A phenylalanine, set at the start of a strand just after two consecutive prolines, marked the binding site on a bacterial SCP orthologue domain-containing protein. An 89-residue minibinder was varied against this target, and each mutant was compared with the incumbent, the best design so far. All structures and changes in binding were computed, and none was checked by experiment.

Target sequence: MSAKRRTDPAVGQQALAAWCSARTCSASGIDRRTLATAVRYALEEFAARHPGGSVEVRVPPFGVTQAVAGPRHTRGTPPSTVESDPSTWLALVTGDADFAAAVGQNSVAASGVRSDISHLLPLFDAQGRSLG

Starting binder: MEVRVGVLQLEGGDEIGDEELLRLAAEFGRTESPAVAERLKALLRRYMEEEGAERIIIWVEDDRGLREANVEDPDRPIVLRRLPPFASQ

Folding the sequences together gives this model.
Amino acid sequence: MSAKRRTDPAVGQQALAAWCSARTCSASGIDRRTLATAVRYALEEFAARHPGGSVEVRVPPFGVTQAVAGPRHTRGTPPSTVESDPSTWLALVTGDADFAAAVGQNSVAASGVRSDISHLLPLFDAQGRSLG
Amino acid sequence: MEVRVGVLQLEGGDEIGDEELLRLAAEFGRTESPAVAERLKALLRRYMEEEGAERIIIWVEDDRGLREANVEDPDRPIVLRRLPPFASQ
């Protein structure tokens, strides 16, 4: 099996920082490759900090991971899932969005008894630096 | 038109960078050809057996929108369905 982390942390950090900067200067935006890199980096960091297989976090079209301790899904049983678009995912991990509010606004689709990951967020500060 | 293929593995997700798999997934998204589907299934079977993946997720993004297939058994038909919208709809 390939290694869980594919994104060089320095490259991922730079992409996330670029996204955080662009959000305050929104007119210029960031390119799709940088957005994808930031999304994948954040997914990898989430899984690294919360290893396990009880929750599937999906950010189409850029990435998916399994994370969080607890029972893994078994044959024929769907996992608990958290799904959002890229900007919502990055807002959640940087503290710019509240998980419960995002679910209530239909910006996050959360399904299954283990899908509430609010206590595991954020991972980064507003500038994209790791909260360790 | 962009096509991306992700691999959901036992201990985290990973993106497949295999050029032929991406090309076949794109062609299947465009045509839904049974012949392309069979070649795509053969490659997916290899990844599931060799990489230990229990499920492979395919995302196709084109003028028909964002579509998804979840492949748990590569011997079953690959079905692309439109991904449910989030707050943007």

The first mutant, E68Y, replaced a binder strand glutamate that formed a salt bridge with target Arg58 and lay near target Glu83. Its predicted affinity trailed far behind that of the starting design, which remained the incumbent. The mutant could not be placed reliably on the target, so the loss of charge pairing was only a possible cause.

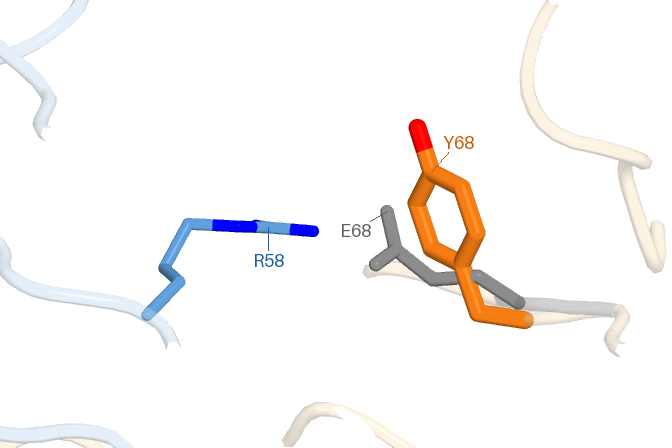
E68Y overlaid on the earlier pose, with the old side chain gray, the new one orange and target Arg58 blue. In every panel, a dashed line is a polar contact in that particular model; a bond that most other predictions lack is treated as absent in the text.

E11P removed a binder loop glutamate that paired with target Lys4. When it was modeled, the complex was greatly stabilized, and the mutant became the incumbent. Proline only grazed target Gln66 and Arg72, but binder Leu10 now rested on target Val64 and Gln66. Binder Arg4 also left the like-charged target Arg40 and packed against target Arg32, which lost its bridge to binder Glu2. Proline restricts the backbone and probably helped by shaping the loop.

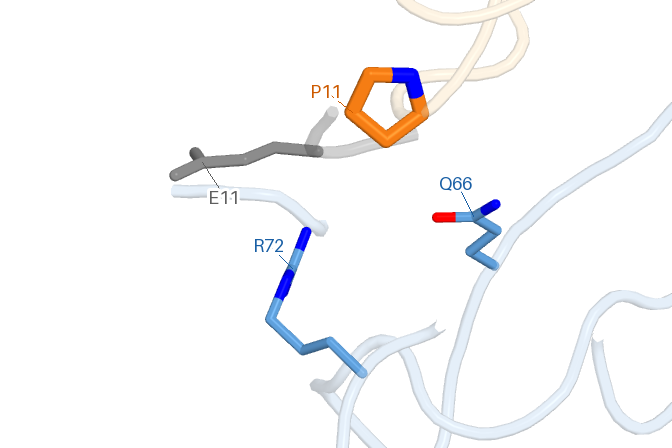
E11P beside target Gln66 and Arg72, with the old binder overlaid on the new pose.

F86L altered a binder loop residue whose ring lay across target Glu83, Ser84, Ser107, Val108 and Ala109. Its predicted binding was judged better, and the substitution was kept. Leucine gave up Val108 and Ala109 but reached target Asn106, suggesting that a branched aliphatic group fitted this largely polar patch better than a flat ring.

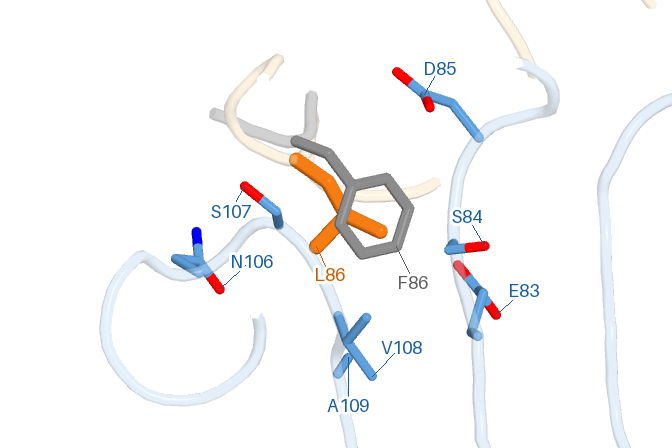
F86L among target Glu83 to Asp85 and Asn106 to Ala109.

L8F enlarged a residue in the binder's first strand that touched target Gly63 and Val64. According to the structural model, it increased binding, and it too was carried forward. The ring added target Phe62 to those contacts, while binder Trp59 gained target Arg58 and Val64. Broader nonpolar packing apparently outweighed the loss of the bridge between binder Glu68 and target Arg58.

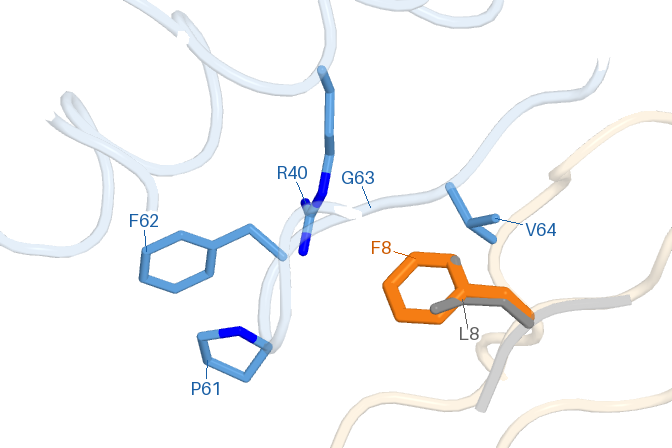
L8F with target Arg40 and Pro61 to Val64.

A87I changed a binder loop alanine whose backbone hydrogen-bonded to target Asn106 and Ser107. Predicted affinity stood about level with that of the incumbent, which was retained. Both bonds survived, as might be expected of backbone contacts, and a new one from binder Gln89 to target Thr88 brought no evident benefit.

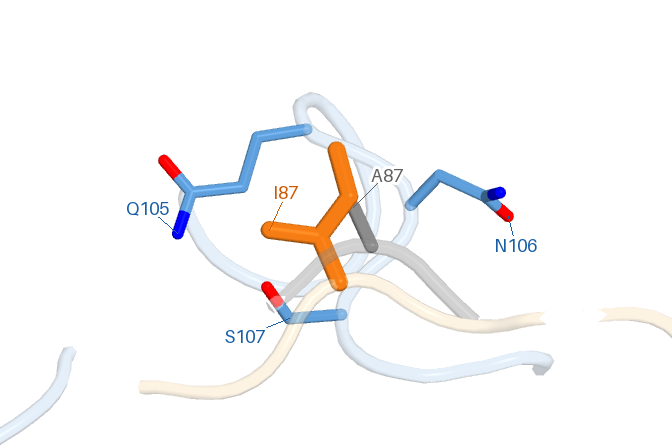
A87I beside target Gln105, Asn106 and Ser107.

E15N neutralized a glutamate in the binder's second strand that paired with target Arg40. The computed affinity roughly equaled the incumbent's, and glutamate stayed. Asparagine scarcely reached Arg40, so either that salt bridge was worth little or the return of binder Glu68's bridge to target Arg58 compensated.

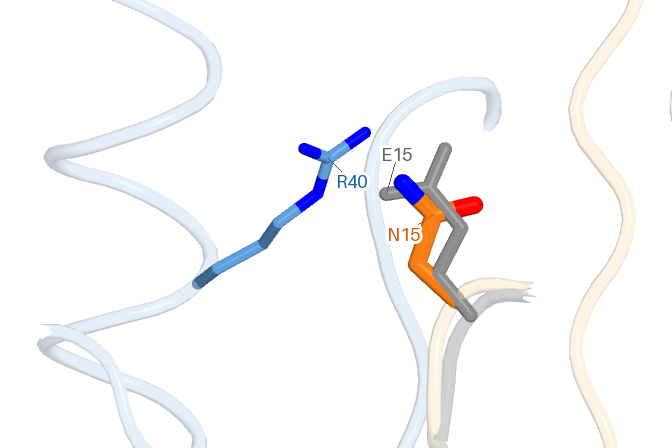
E15N beside target Arg40.

E68L replaced the binder glutamate that, in the incumbent, lay near target Glu83 without a salt bridge. The modeled complex was strongly destabilized, and the mutant was discarded. Leucine hardly touched target Arg58 or Glu83, binder Trp59 lost target Arg58 and Val59, and binder Arg81 came close to Arg58. The carboxylate may have balanced these positive charges even without a steady bridge.

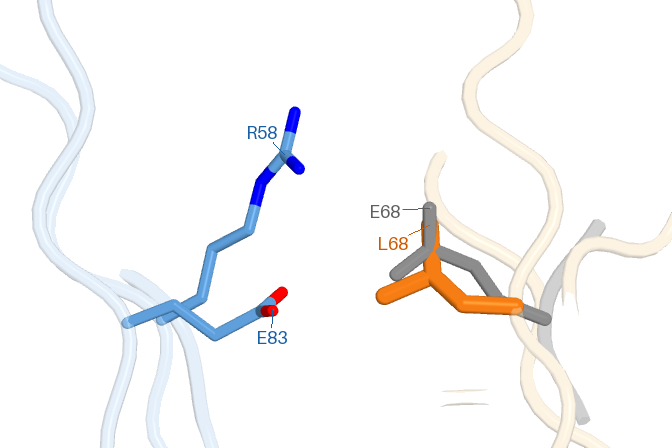
E68L with target Arg58 and Glu83.

E72D shortened a binder loop glutamate that just brushed target Gly76. Predicted binding was judged about equivalent, and the incumbent stood. Aspartate made no lasting target contact, consistent with a position at the margin of the interface.

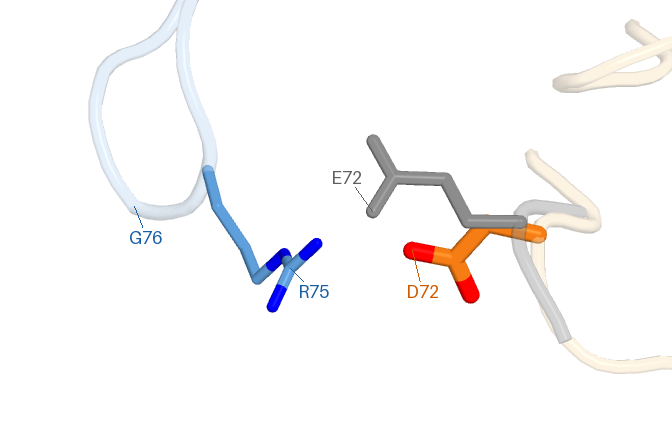
E72D near target Arg75 and Gly76.

R55Y replaced an arginine in the binder's third strand that bridged to target Glu56 while lying near target Arg58. In the model it decreased binding, so arginine was kept. Tyrosine hydrogen-bonded to Glu56, but a neutral partner was apparently a poor exchange for a charged one, even with the repulsion from Arg58 removed.

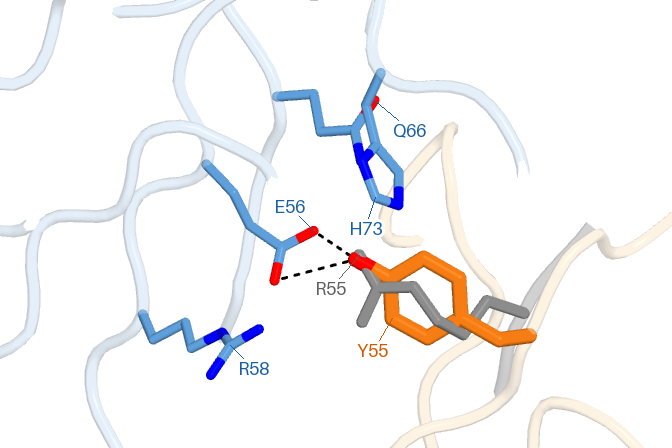
R55Y among target Glu56, Arg58, Gln66 and His73.

P11N exchanged the binder's loop proline, which lightly touched target Gln66. Predicted affinity fell below that of the incumbent, and proline stayed. Asparagine touched Gln66 just as lightly, and binder Gly12 gained a backbone hydrogen bond to it. The contacts did not explain the decline, which fitted a conformational role for proline.

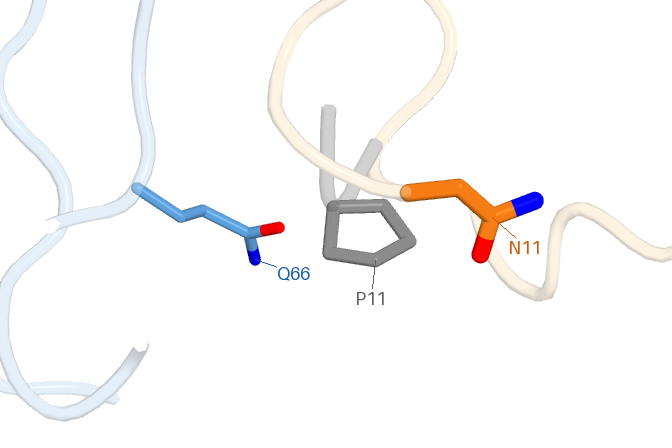
P11N beside target Gln66.

E15V put a branched, nonpolar residue in place of the binder's partner for target Arg40. Its expected affinity about matched the incumbent's, and it was not adopted. Valine packed against Arg40, and binder Glu68 again bridged to target Arg58. As with asparagine, the charge at position 15 appeared dispensable.

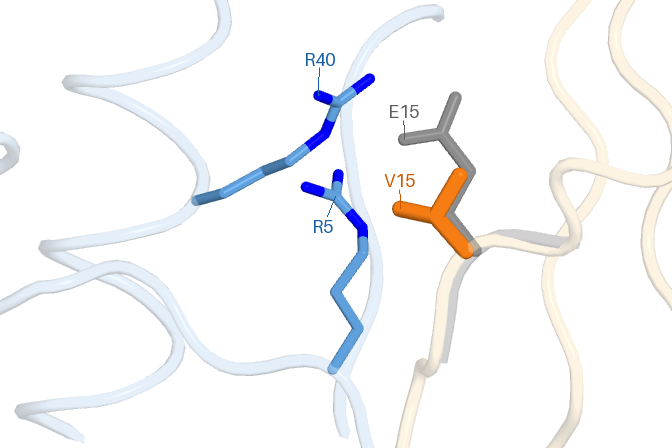
E15V with target Arg5 and Arg40.

F8V removed the binder ring that covered target Phe62, Gly63 and Val64. When modeled, the complex was destabilized, and phenylalanine was retained. Valine reached only Val64, and binder Trp59 lost target Arg58 and Val59, suggesting that the ring both filled space and supported the tryptophan's packing.

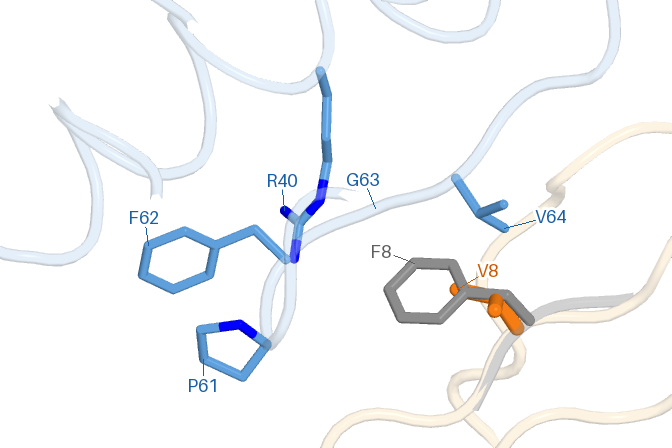
F8V with target Arg40 and Pro61 to Val64.

L66M altered a leucine in the binder's fourth strand that rested on target Pro60. Computed binding was judged comparable, leaving the incumbent in place. Methionine touched both Pro60 and target Pro61, but leucine probably supplied enough nonpolar surface already.

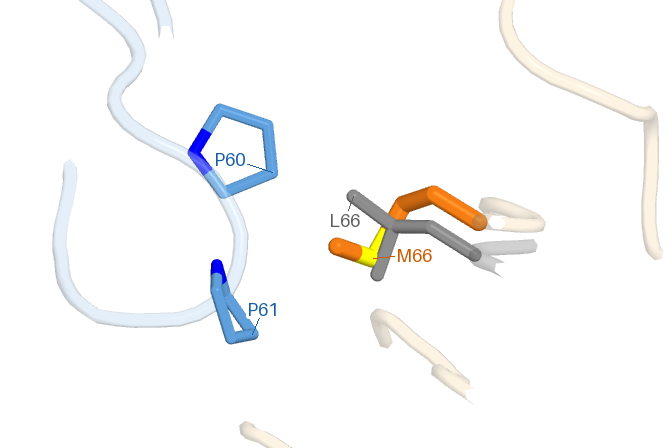
L66M beside target Pro60 and Pro61.

L86H replaced the binder leucine lying against target Glu83, Ser84, Asn106 and Ser107. The model indicated decreased binding, and the substitution was dropped. Histidine missed Asn106, and binder Ala87 lost its backbone bond to Ser107. Like phenylalanine, this ring seemed to fit the patch less well than leucine.

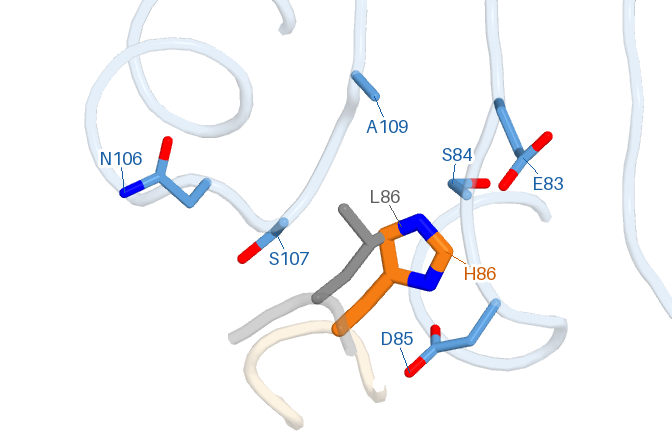
L86H among target Glu83 to Asp85, Asn106, Ser107 and Ala109.

E68Y was tried again, now in the incumbent, where binder Glu68 lay near target Glu83. Predicted affinity stood far below the incumbent's, and glutamate remained. Tyrosine found no stable partner, while binder Leu86 and Ala87 lost their hold on target Ser107. Loss of the negative charge, shared with E68L, was the likeliest cause.

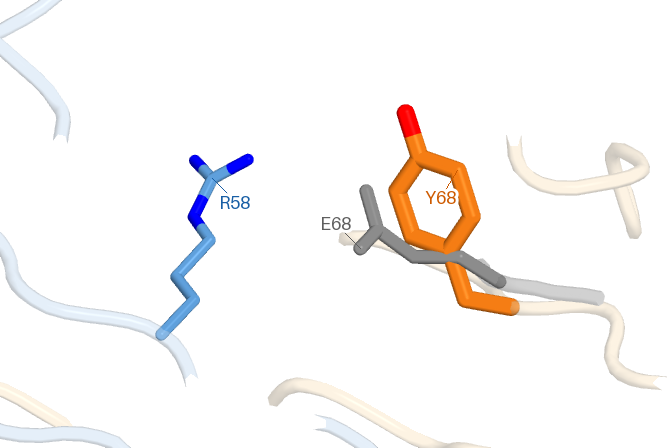
E68Y beside target Arg58.

F8I substituted isoleucine for the binder ring spanning target Phe62 to Val64. The predicted affinity trailed that of the incumbent, which was kept. Like valine, isoleucine contacted only Val64, and binder Trp59 again lost target Arg58 and Val59. Hydrophobicity without the ring's reach seemed insufficient.

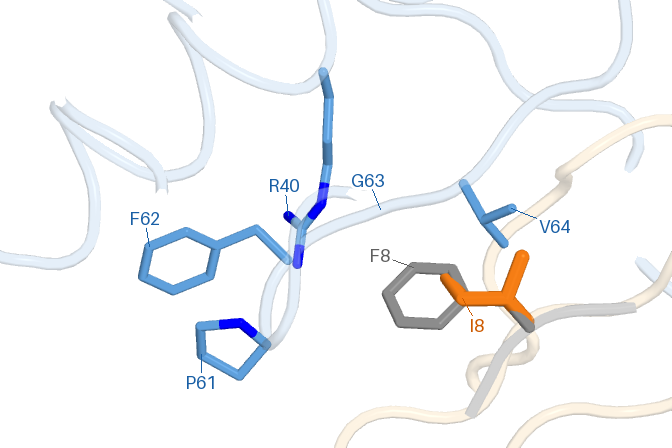
F8I with target Arg40 and Pro61 to Val64.

F8D placed a carboxylate where the same ring met target Phe62, Gly63 and Val64. The modeled complex was severely destabilized, and the mutant was set aside. The binder shifted, its Asp8 lay near target Glu56, and its Leu10 lost target Val64. Charge repulsion probably compounded the loss of nonpolar packing.

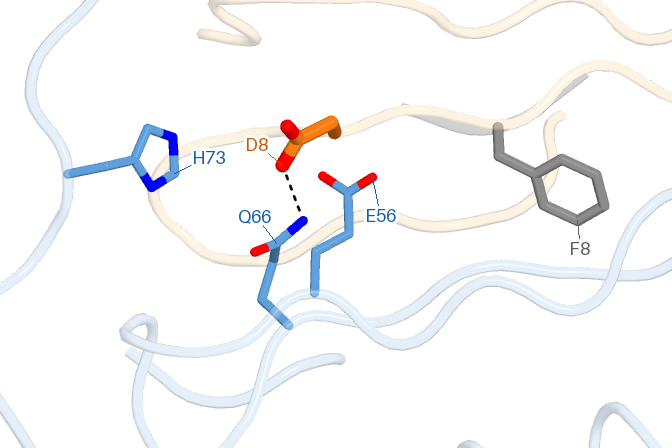
F8D with target Glu56, Gln66 and His73, the old binder overlaid on the new pose.

I57M changed a residue in the binder's third strand that only skimmed target Glu56, Arg58 and Val64. According to the model, binding was essentially unaffected, and isoleucine stayed. Methionine settled against Arg58, a contact that apparently added little.

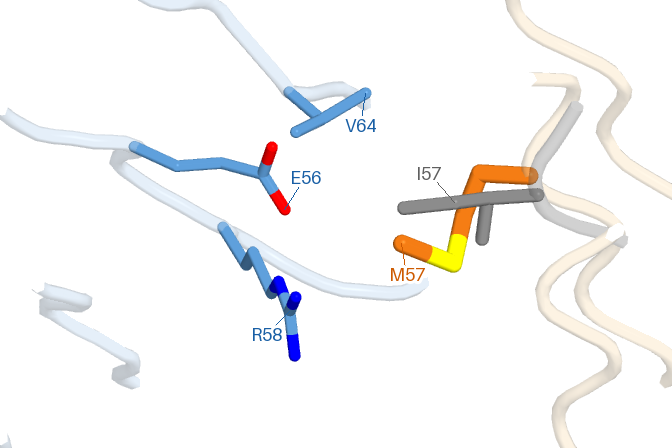
I57M among target Glu56, Arg58 and Val64.

The best design carried E11P, F86L and L8F, and was predicted to bind far better than the starting binder, with a confidently modeled interface.

Final binder: MEVRVGVFQLPGGDEIGDEELLRLAAEFGRTESPAVAERLKALLRRYMEEEGAERIIIWVEDDRGLREANVEDPDRPIVLRRLPPLASQ

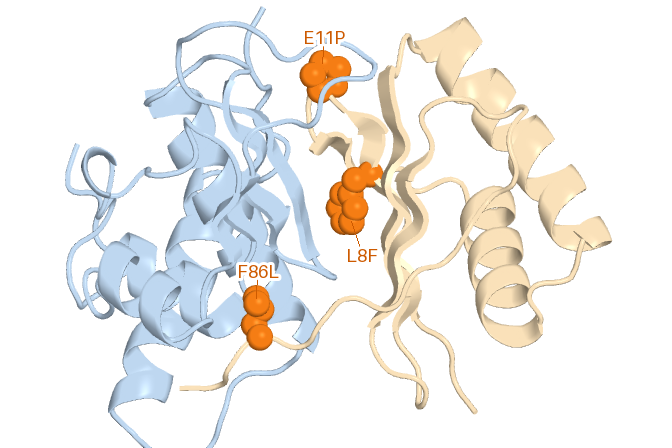
The final complex, with the target pale blue, the binder pale orange and the side chains changed by L8F, E11P and F86L as orange spheres.

The predictions favored a binder that covered the target's Pro60 to Val64 stretch with nonpolar side chains. Phenylalanine was the best residue tried at binder position 8, and binder Leu10, Trp59, Leu66 and Leu83 completed the cover, although of these four only Leu66 was varied. In the binder's loops, the models preferred a rigid proline at 11 and leucine at 86, next to the backbone bonds from position 87 to target Asn106 and Ser107. They also favored arginine at 55, facing target Glu56, and especially glutamate at 68, near target Arg58.

Binder positions 15, 57, 66, 72 and 87 tolerated the substitutions tried, without predicted gain. The changes to avoid were smaller side chains at 8, rings at 86, asparagine at 11 and tyrosine at 55, and above all an acid at 8 or a bulky neutral residue at 68.